# Designing a minibinder against bacteriocin-protection protein

The target is bacteriocin-protection protein.

Target sequence: MKANDDLPVVTFETREQLRAWLMENHATSAGIWLRIYKKASGVQSVAFEEVLDEGLCFGWSESMRRKGDEQSYLQKFTPRRTKGTTSKRNLEHAKRLIEEGKMMPAGLRALGMA

Starting binder sequence: QNVEKFLKGFEKLSPEQQEMFLEAAFGQLLHMIKEELEKNGGTISDSQLEEILKRFIEDWAYAFSEEEQ

Folding the sequences together gives this model.
Amino acid sequence: MKANDDLPVVTFETREQLRAWLMENHATSAGIWLRIYKKASGVQSVAFEEVLDEGLCFGWSESMRRKGDEQSYLQKFTPRRTKGTTSKRNLEHAKRLIEEGKMMPAGLRALGMA
Amino acid sequence: QNVEKFLKGFEKLSPEQQEMFLEAAFGQLLHMIKEELEKNGGTISDSQLEEILKRFIEDWAYAFSEEEQ
Repeated sequence: MKANDDLPVVTFETREQLRAWLMENHATSAGIWLRIYKKASGVQSVAFEEVLDEGLCFGWSESMRRKGDEQSYLQKFTPRRTKGTTSKRNLEHAKRLIEEGKMMPAGLRALGMA
Repeated sequence: QNVEKFLKGFEKLSPEQQEMFLEAAFGQLLHMIKEELEKNGGTISDSQLEEILKRFIEDWAYAFSEEEQ
């Protein structure tokens, strides 16, 4: 398959850890493979829904999914290219994130609003 | 230079987008202050507030500086 799969594998136990990483790295990183543990494994990790929310906040998006190990999968998570358009669903989620005080300038740029 | 770029970029937004932008910026600042207050039992020092404002400015003053290549 493609050689661009050399992105580092990273695990976050909490949404706050993911957000802290994005605060430091969203502008400079080319992407990561997020290891997300299956609920049945009992291992704590960020939930996929939390990854989606933080992605909107920082202008990052999910794409490809790969098998991790028996307890986890790998979610490709990369800076969003500005090719896409803002969907109604993404605008609704963005408004909620704005109300929560979590939206960042990079997320607004990805939405065409900065 | 940065003020000029900010104003030029902001003026290109529709009125609804300008409102959402300002809502997001103010909301984020309030969120940072609230988190600091909660960490410190309801108080915030002058130096803690200064650091929050510095970080906020770093994040938001350059919102339009990364437009295109």

All structures and binding effects described here are inferred by computation, not observed in experiments.

## The hydrophobic surface from Ile98 to Ala114

The first variant puts methionine in place of Phe21 and tyrosine in place of His31, both in the binder's helix 2. In the parent, the best design so far, Phe21 rests against the target's Leu108 and Ala114, and His31 against its Gly101. Compared with the parent, predicted binding is much weaker. Met21 keeps the same partners, Tyr31 adds Lys102, and binder Arg55 gains a hydrogen bond to the target's Met23 backbone. However, binder Leu13 and Gln17 lose target Met113, perhaps because flexible methionine supports this region less well than a ring.

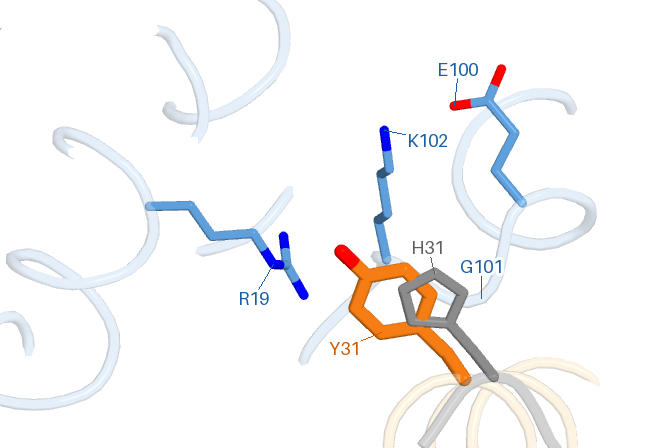
Tyrosine in place of His31 near target Arg19, Glu100, Gly101 and Lys102, with the old side chain gray, the new one orange and target residues blue. These views use one predicted model apiece and draw its polar contacts as dashes; some don't hold up in repeat predictions, and the text doesn't count them.

Next come serine in place of Leu13, a loop residue touching target Met113, and aspartate in place of Ala63, whose loop backbone hydrogen-bonds to target Arg109. This variant shows far poorer predicted binding. It has no reliable placement on the target, so contacts cannot explain the result, though both changes put polar groups at formerly nonpolar positions.

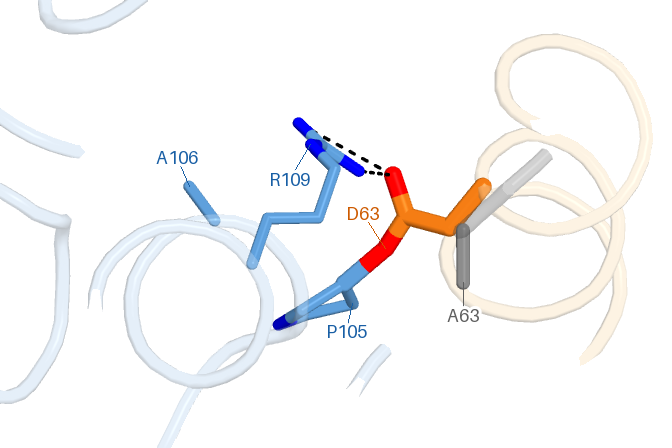
Aspartate in place of Ala63, with target Pro105, Ala106 and Arg109.

Another variant has glutamine in place of Met20 and leucine in place of Ala63. Met20, in helix 2, lies against the target's Lys95, Ile98 and Met113, while Ala63 bonds to Arg109. With these changes, affinity will probably fall sharply. The binding arrangement is again uncertain. A polar amide may suit Met20's greasy surroundings poorly, or leucine may crowd the loop.

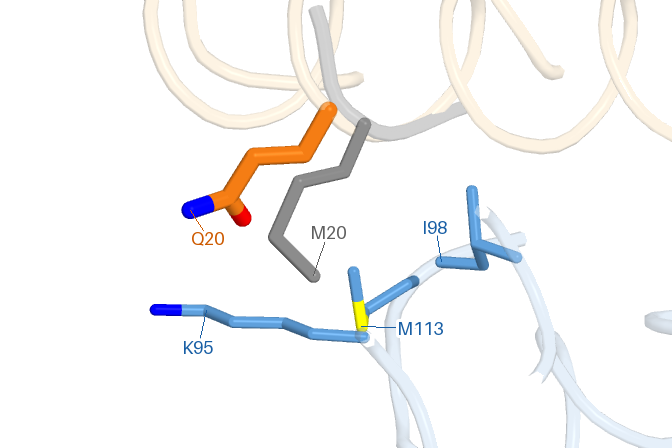
Glutamine in place of Met20, laid onto the parent's pose, with target Lys95, Ile98 and Met113.

Aspartate in place of Phe21 is paired with glutamate in place of Asp59, a helix 3 residue touching target Met104. Against the parent, this pair is predicted to be much weaker, and no trustworthy complex emerges. Glutamate only lengthens an existing acid, so the likelier problem is a charge where Phe21 met the nonpolar Leu108 and Ala114.

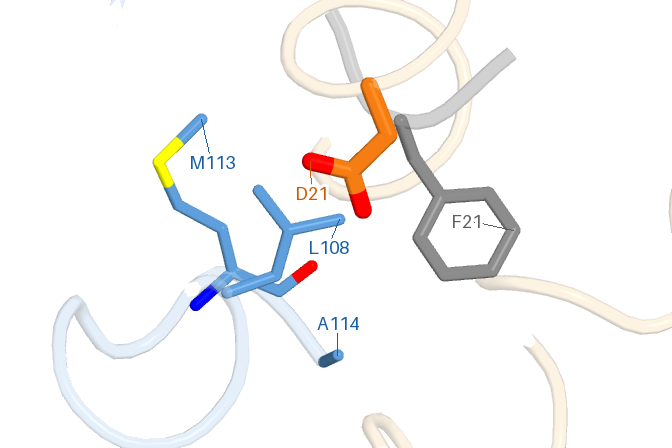
Aspartate in place of Phe21, laid onto the parent's pose, with target Leu108, Met113 and Ala114.

The next changes are isoleucine in place of Phe21, beside target Leu108, and tyrosine in place of Trp60, which reaches from helix 3 to target Met104, Pro105 and Leu108. The variant shows far poorer modelled binding, with no dependable docking. Both replacements are smaller, so the binder may no longer cover the surface around Leu108.

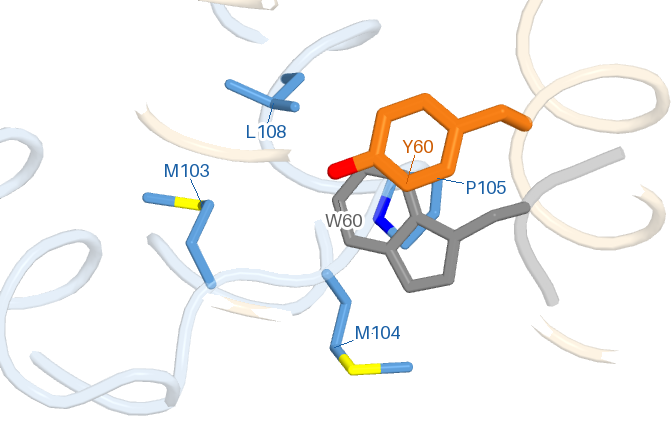
Tyrosine in place of Trp60, with target Met103, Met104, Pro105 and Leu108.

Isoleucine in place of Arg55 comes with tyrosine in place of Phe64. Arg55, in helix 3, only grazes target Met23, while the loop residue Phe64 leans on target Ala114. Affinity is expected to drop steeply. The complex is too uncertain to show why, although an added hydroxyl could be costly if it is buried without a partner.

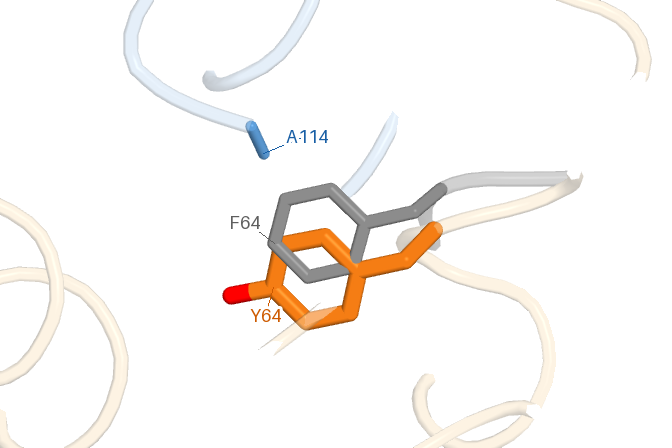
Tyrosine in place of Phe64, with target Ala114.

Now phenylalanine goes in place of Glu23, which touches target Ile98 from helix 2, and methionine in place of Trp60, the partner of Met104, Pro105 and Leu108. Predicted binding is much weaker than the parent's. The binder docks differently, with Phe23 against target Leu108 and Arg109 and Met60 just brushing target Leu91. Losing tryptophan's broad ring while adding a ring elsewhere may undermine the original fit.

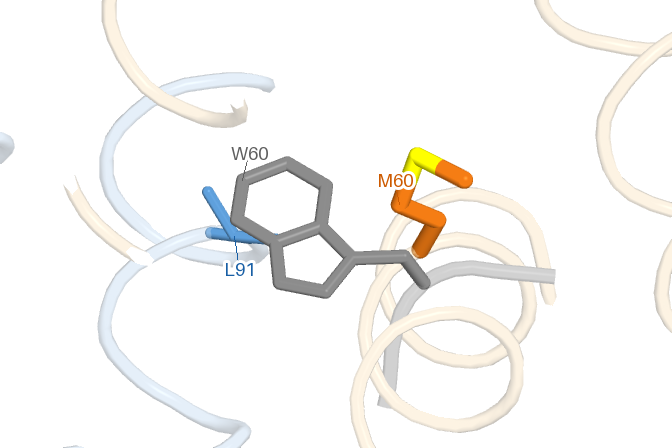
Methionine in place of Trp60 near target Leu91, with the parent binder laid onto the new pose.

## The Gly101 loop and the contacts around Met113

The next variant carries histidine in place of Gln28 and tyrosine in place of His31. These helix 2 positions touch the target's Met104 and Gly101, respectively. It shows better predicted binding and becomes the parent. His28 keeps Met104 and adds a hydrogen bond to the Gly101 backbone, while Tyr31 lies across Gly101 and Lys102. Binder Gln17 loosens from Met113.

Glycine has no side chain to shield its backbone, which plausibly suits both a hydrogen-bonding partner and a flat ring. Tyr31 also appeared in the first variant, so suspicion for that loss now falls mainly on Met21.

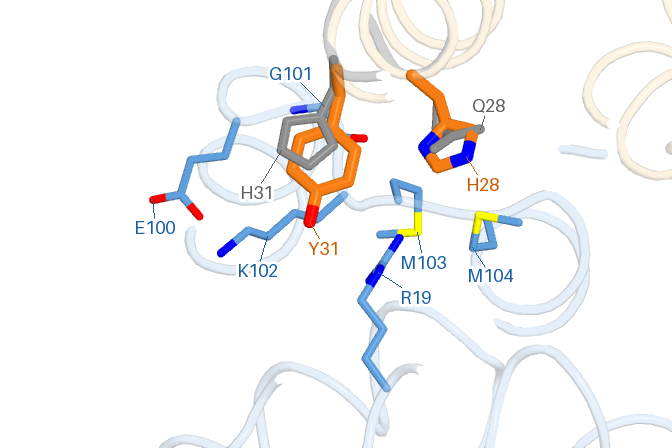
Histidine in place of Gln28 and tyrosine in place of His31, with target residues including Gly101, Lys102 and Met104.

On this parent, serine in place of Leu13 joins leucine in place of Met20. Both old residues touch target Met113, and Met20 also reaches Lys95. Affinity will probably decrease greatly. Ser13 makes no lasting contact, Leu20 keeps only Met113, and a hydrogen bond from the binder's Tyr62 backbone to target Arg109 disappears. The shorter side chains seem unable to span this surface.

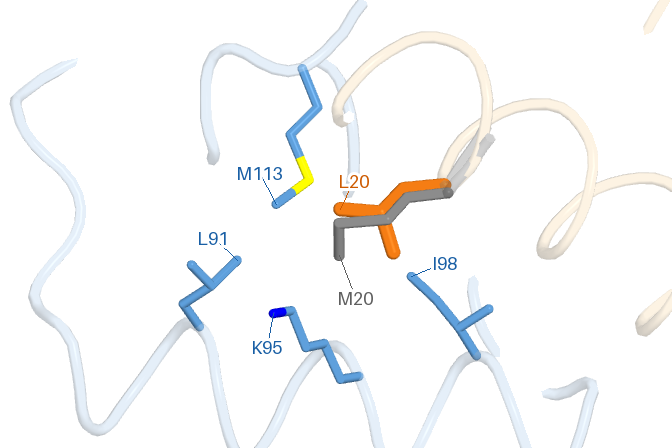
Leucine in place of Met20, with target Leu91, Lys95, Ile98 and Met113.

Isoleucine in place of Gln17 is combined with histidine in place of Ala63. Gln17, in helix 2, skims target Gly112 and Met113, and Ala63 makes its backbone bond to Arg109. Relative to the parent, computed binding is much weaker. Ile17 settles against Met113, and His63 against Pro105 and Arg109, without the backbone bond. Binder Leu13, Met20 and Phe21 lose Met113, Lys95 and Ala114, respectively, suggesting that the new contacts displace more useful ones.

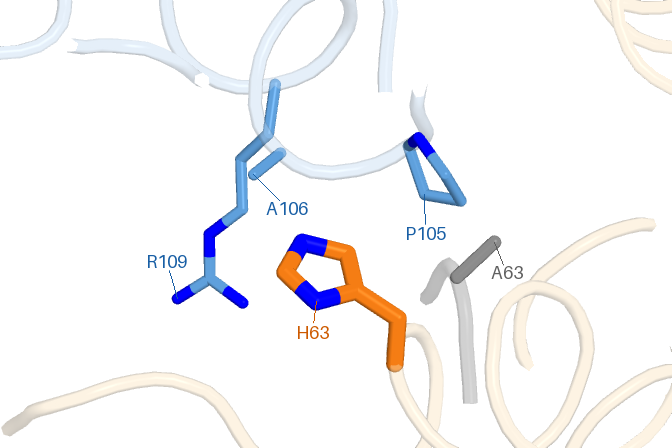
Histidine in place of Ala63, with target Pro105, Ala106 and Arg109.

Asparagine in place of Gly27 comes with glutamine in place of Glu68. Gly27, in helix 2, hardly meets target Gly101, and Glu68, in the binder's tail, has no steady partner. This variant shows better predicted binding and becomes the parent, keeping His28 and Tyr31. Asn27 hydrogen-bonds to the backbone of target Ile98, Gln68 stays free, and Tyr62 loses its bond to Arg109. A short amide suits backbone exposed near the end of a target helix, making Asn27 the likelier contributor, though neither change is tested alone.

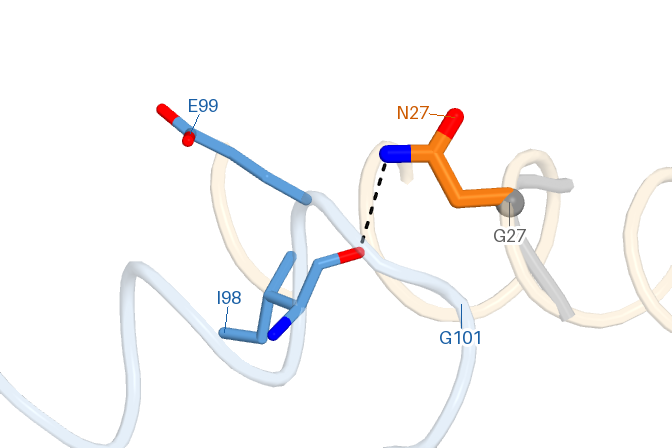
Asparagine in place of Gly27, with target Ile98, Glu99 and Gly101.

## The rim of the interface and the Arg109 side

Phenylalanine in place of Leu13, beside target Met113, accompanies isoleucine in place of Asp59, beside target Met104. With these changes, affinity is expected to decrease. Phe13 keeps Met113 and Ile59 adds Pro105, but binder Met20 loses Lys95, and Phe21 loses Leu108 and Ala114. Extra hydrophobic bulk at the rim may lift the center away.

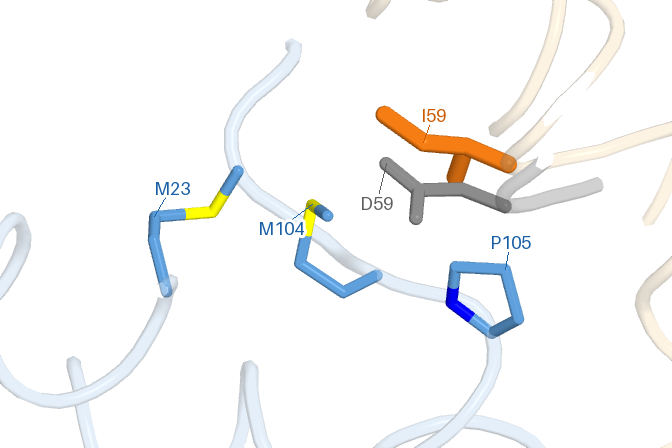
Isoleucine in place of Asp59, with target Met23, Met104 and Pro105.

Next are asparagine in place of Gln1, at the binder's N-terminus, and lysine in place of Glu38, in helix 2. Neither old residue steadily touches the target. Predicted binding is about equivalent to the parent's, and the parent is retained. The new residues make no steady contact either, which probably explains why even a charge reversal matters little.

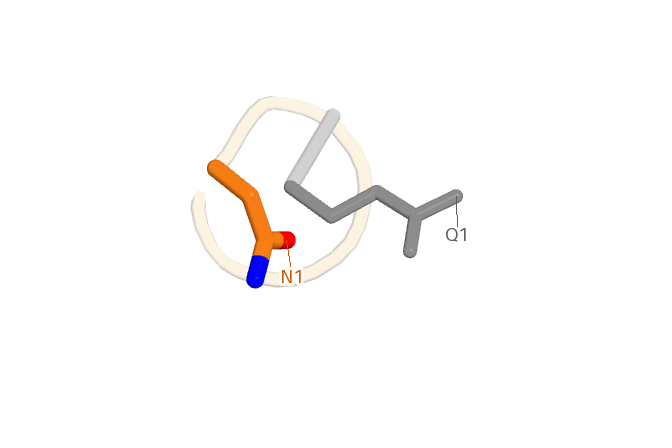
Asparagine in place of Gln1, with no target residue close enough to draw.

Phenylalanine in place of Leu13, Met113's neighbor, is now paired with methionine in place of Glu67, a tail residue that forms a salt bridge with target Arg109. The variant shows poorer predicted binding. Phe13 keeps Met113, Met67 lies against Arg109 and Ala114 without the charge pairing, and binder Met20 trades Lys95 for Leu108. Phe21 again loses Leu108 and Ala114. That loss in both Phe13 variants suggests crowding by the ring, and the missing salt bridge may add to the cost.

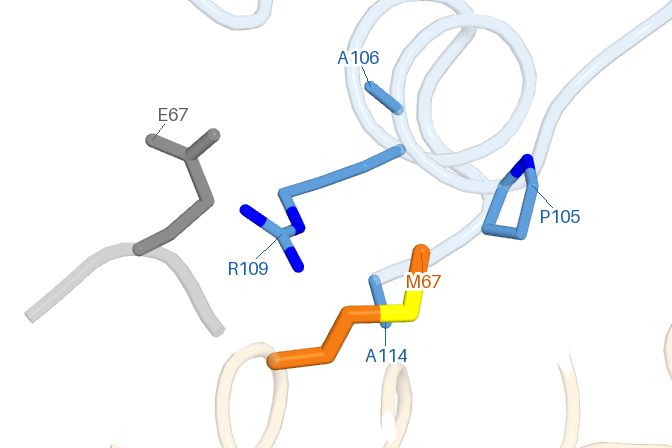
Methionine in place of Glu67, with target Pro105, Ala106, Arg109 and Ala114 and the parent binder laid onto the new pose.

Isoleucine in place of Ala63, the backbone partner of target Arg109, comes with aspartate in place of Glu66, a loop residue without steady contacts. Affinity will probably decline. Ile63 touches Pro105, Leu108, Arg109 and Ala114, but the backbone bond is gone. Binder Met20 also loses Lys95 and Ile98, and Phe21 loses Ala114. Every larger residue tried at position 63 has accompanied a predicted loss, consistent with limited room there.

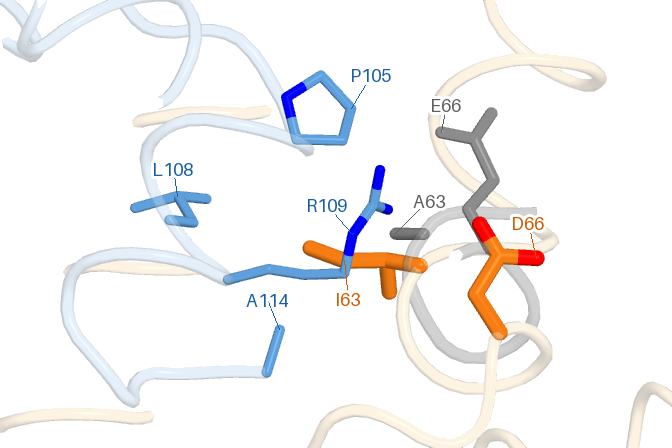
Isoleucine in place of Ala63 and aspartate in place of Glu66, with target Pro105, Leu108, Arg109 and Ala114.

Leucine in place of Phe21, the partner of target Leu108 and Ala114, is combined with glutamate in place of Arg55, which grazes target Met23 and Glu24. Against the parent, predicted binding is much weaker. Leu21 scarcely reaches its partners, and Glu55 only brushes Met23. Binder Leu13 slips from Met113 to Ala114, Gln17 hydrogen-bonds to the target's Gly112 backbone, and Met20 loses Lys95. Leucine probably underfills the ring's space, and an acid near Glu24 may also be unwelcome.

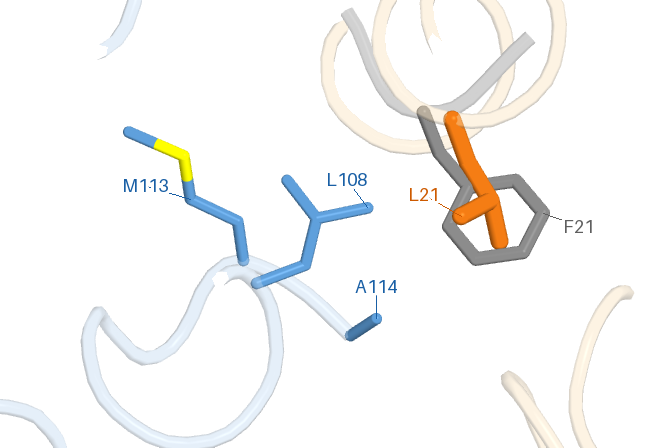
Leucine in place of Phe21, with target Leu108, Met113 and Ala114.

## What the target wants from a binder

The best design overall carries Asn27, His28, Tyr31 and Gln68. It is predicted to bind better than the starting design, with a confidently modelled interface.

Final binder sequence: QNVEKFLKGFEKLSPEQQEMFLEAAFNHLLYMIKEELEKNGGTISDSQLEEILKRFIEDWAYAFSEEQQ

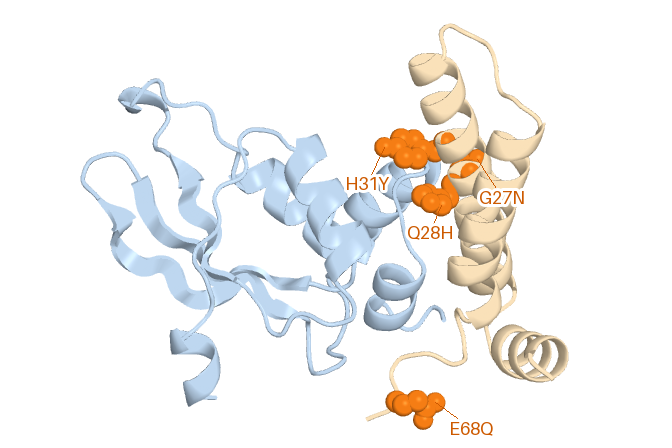
The whole final complex, with the target pale blue, the binder pale orange and side chains that differ from the start as orange spheres.

Because changes came in pairs, each position's preference is an inference. The predictions favor large aromatic side chains on the target's hydrophobic surface: Phe21 against Leu108 and Ala114, Trp60 across Met104, Pro105 and Leu108, and Phe64 beside Ala114. They also favor the long, flexible Met20 spanning Lys95, Ile98 and Met113, and the medium-sized Leu13 against Met113.

Around the target's Gly101 loop, they favor side chains that engage exposed backbone: Asn27 bonding to Ile98, His28 bonding to Gly101, and Tyr31 covering Gly101 and Lys102. At target Arg109, they favor a small Ala63, whose backbone can make the hydrogen bond, and an acidic Glu67 for the salt bridge.

The predictions argue against shrinking the aromatic residues, putting polar groups on the hydrophobic surface, or adding bulk at binder positions 13 and 63. A new contact at the rim seems a poor trade when it pulls Met20 or Phe21 away from the target.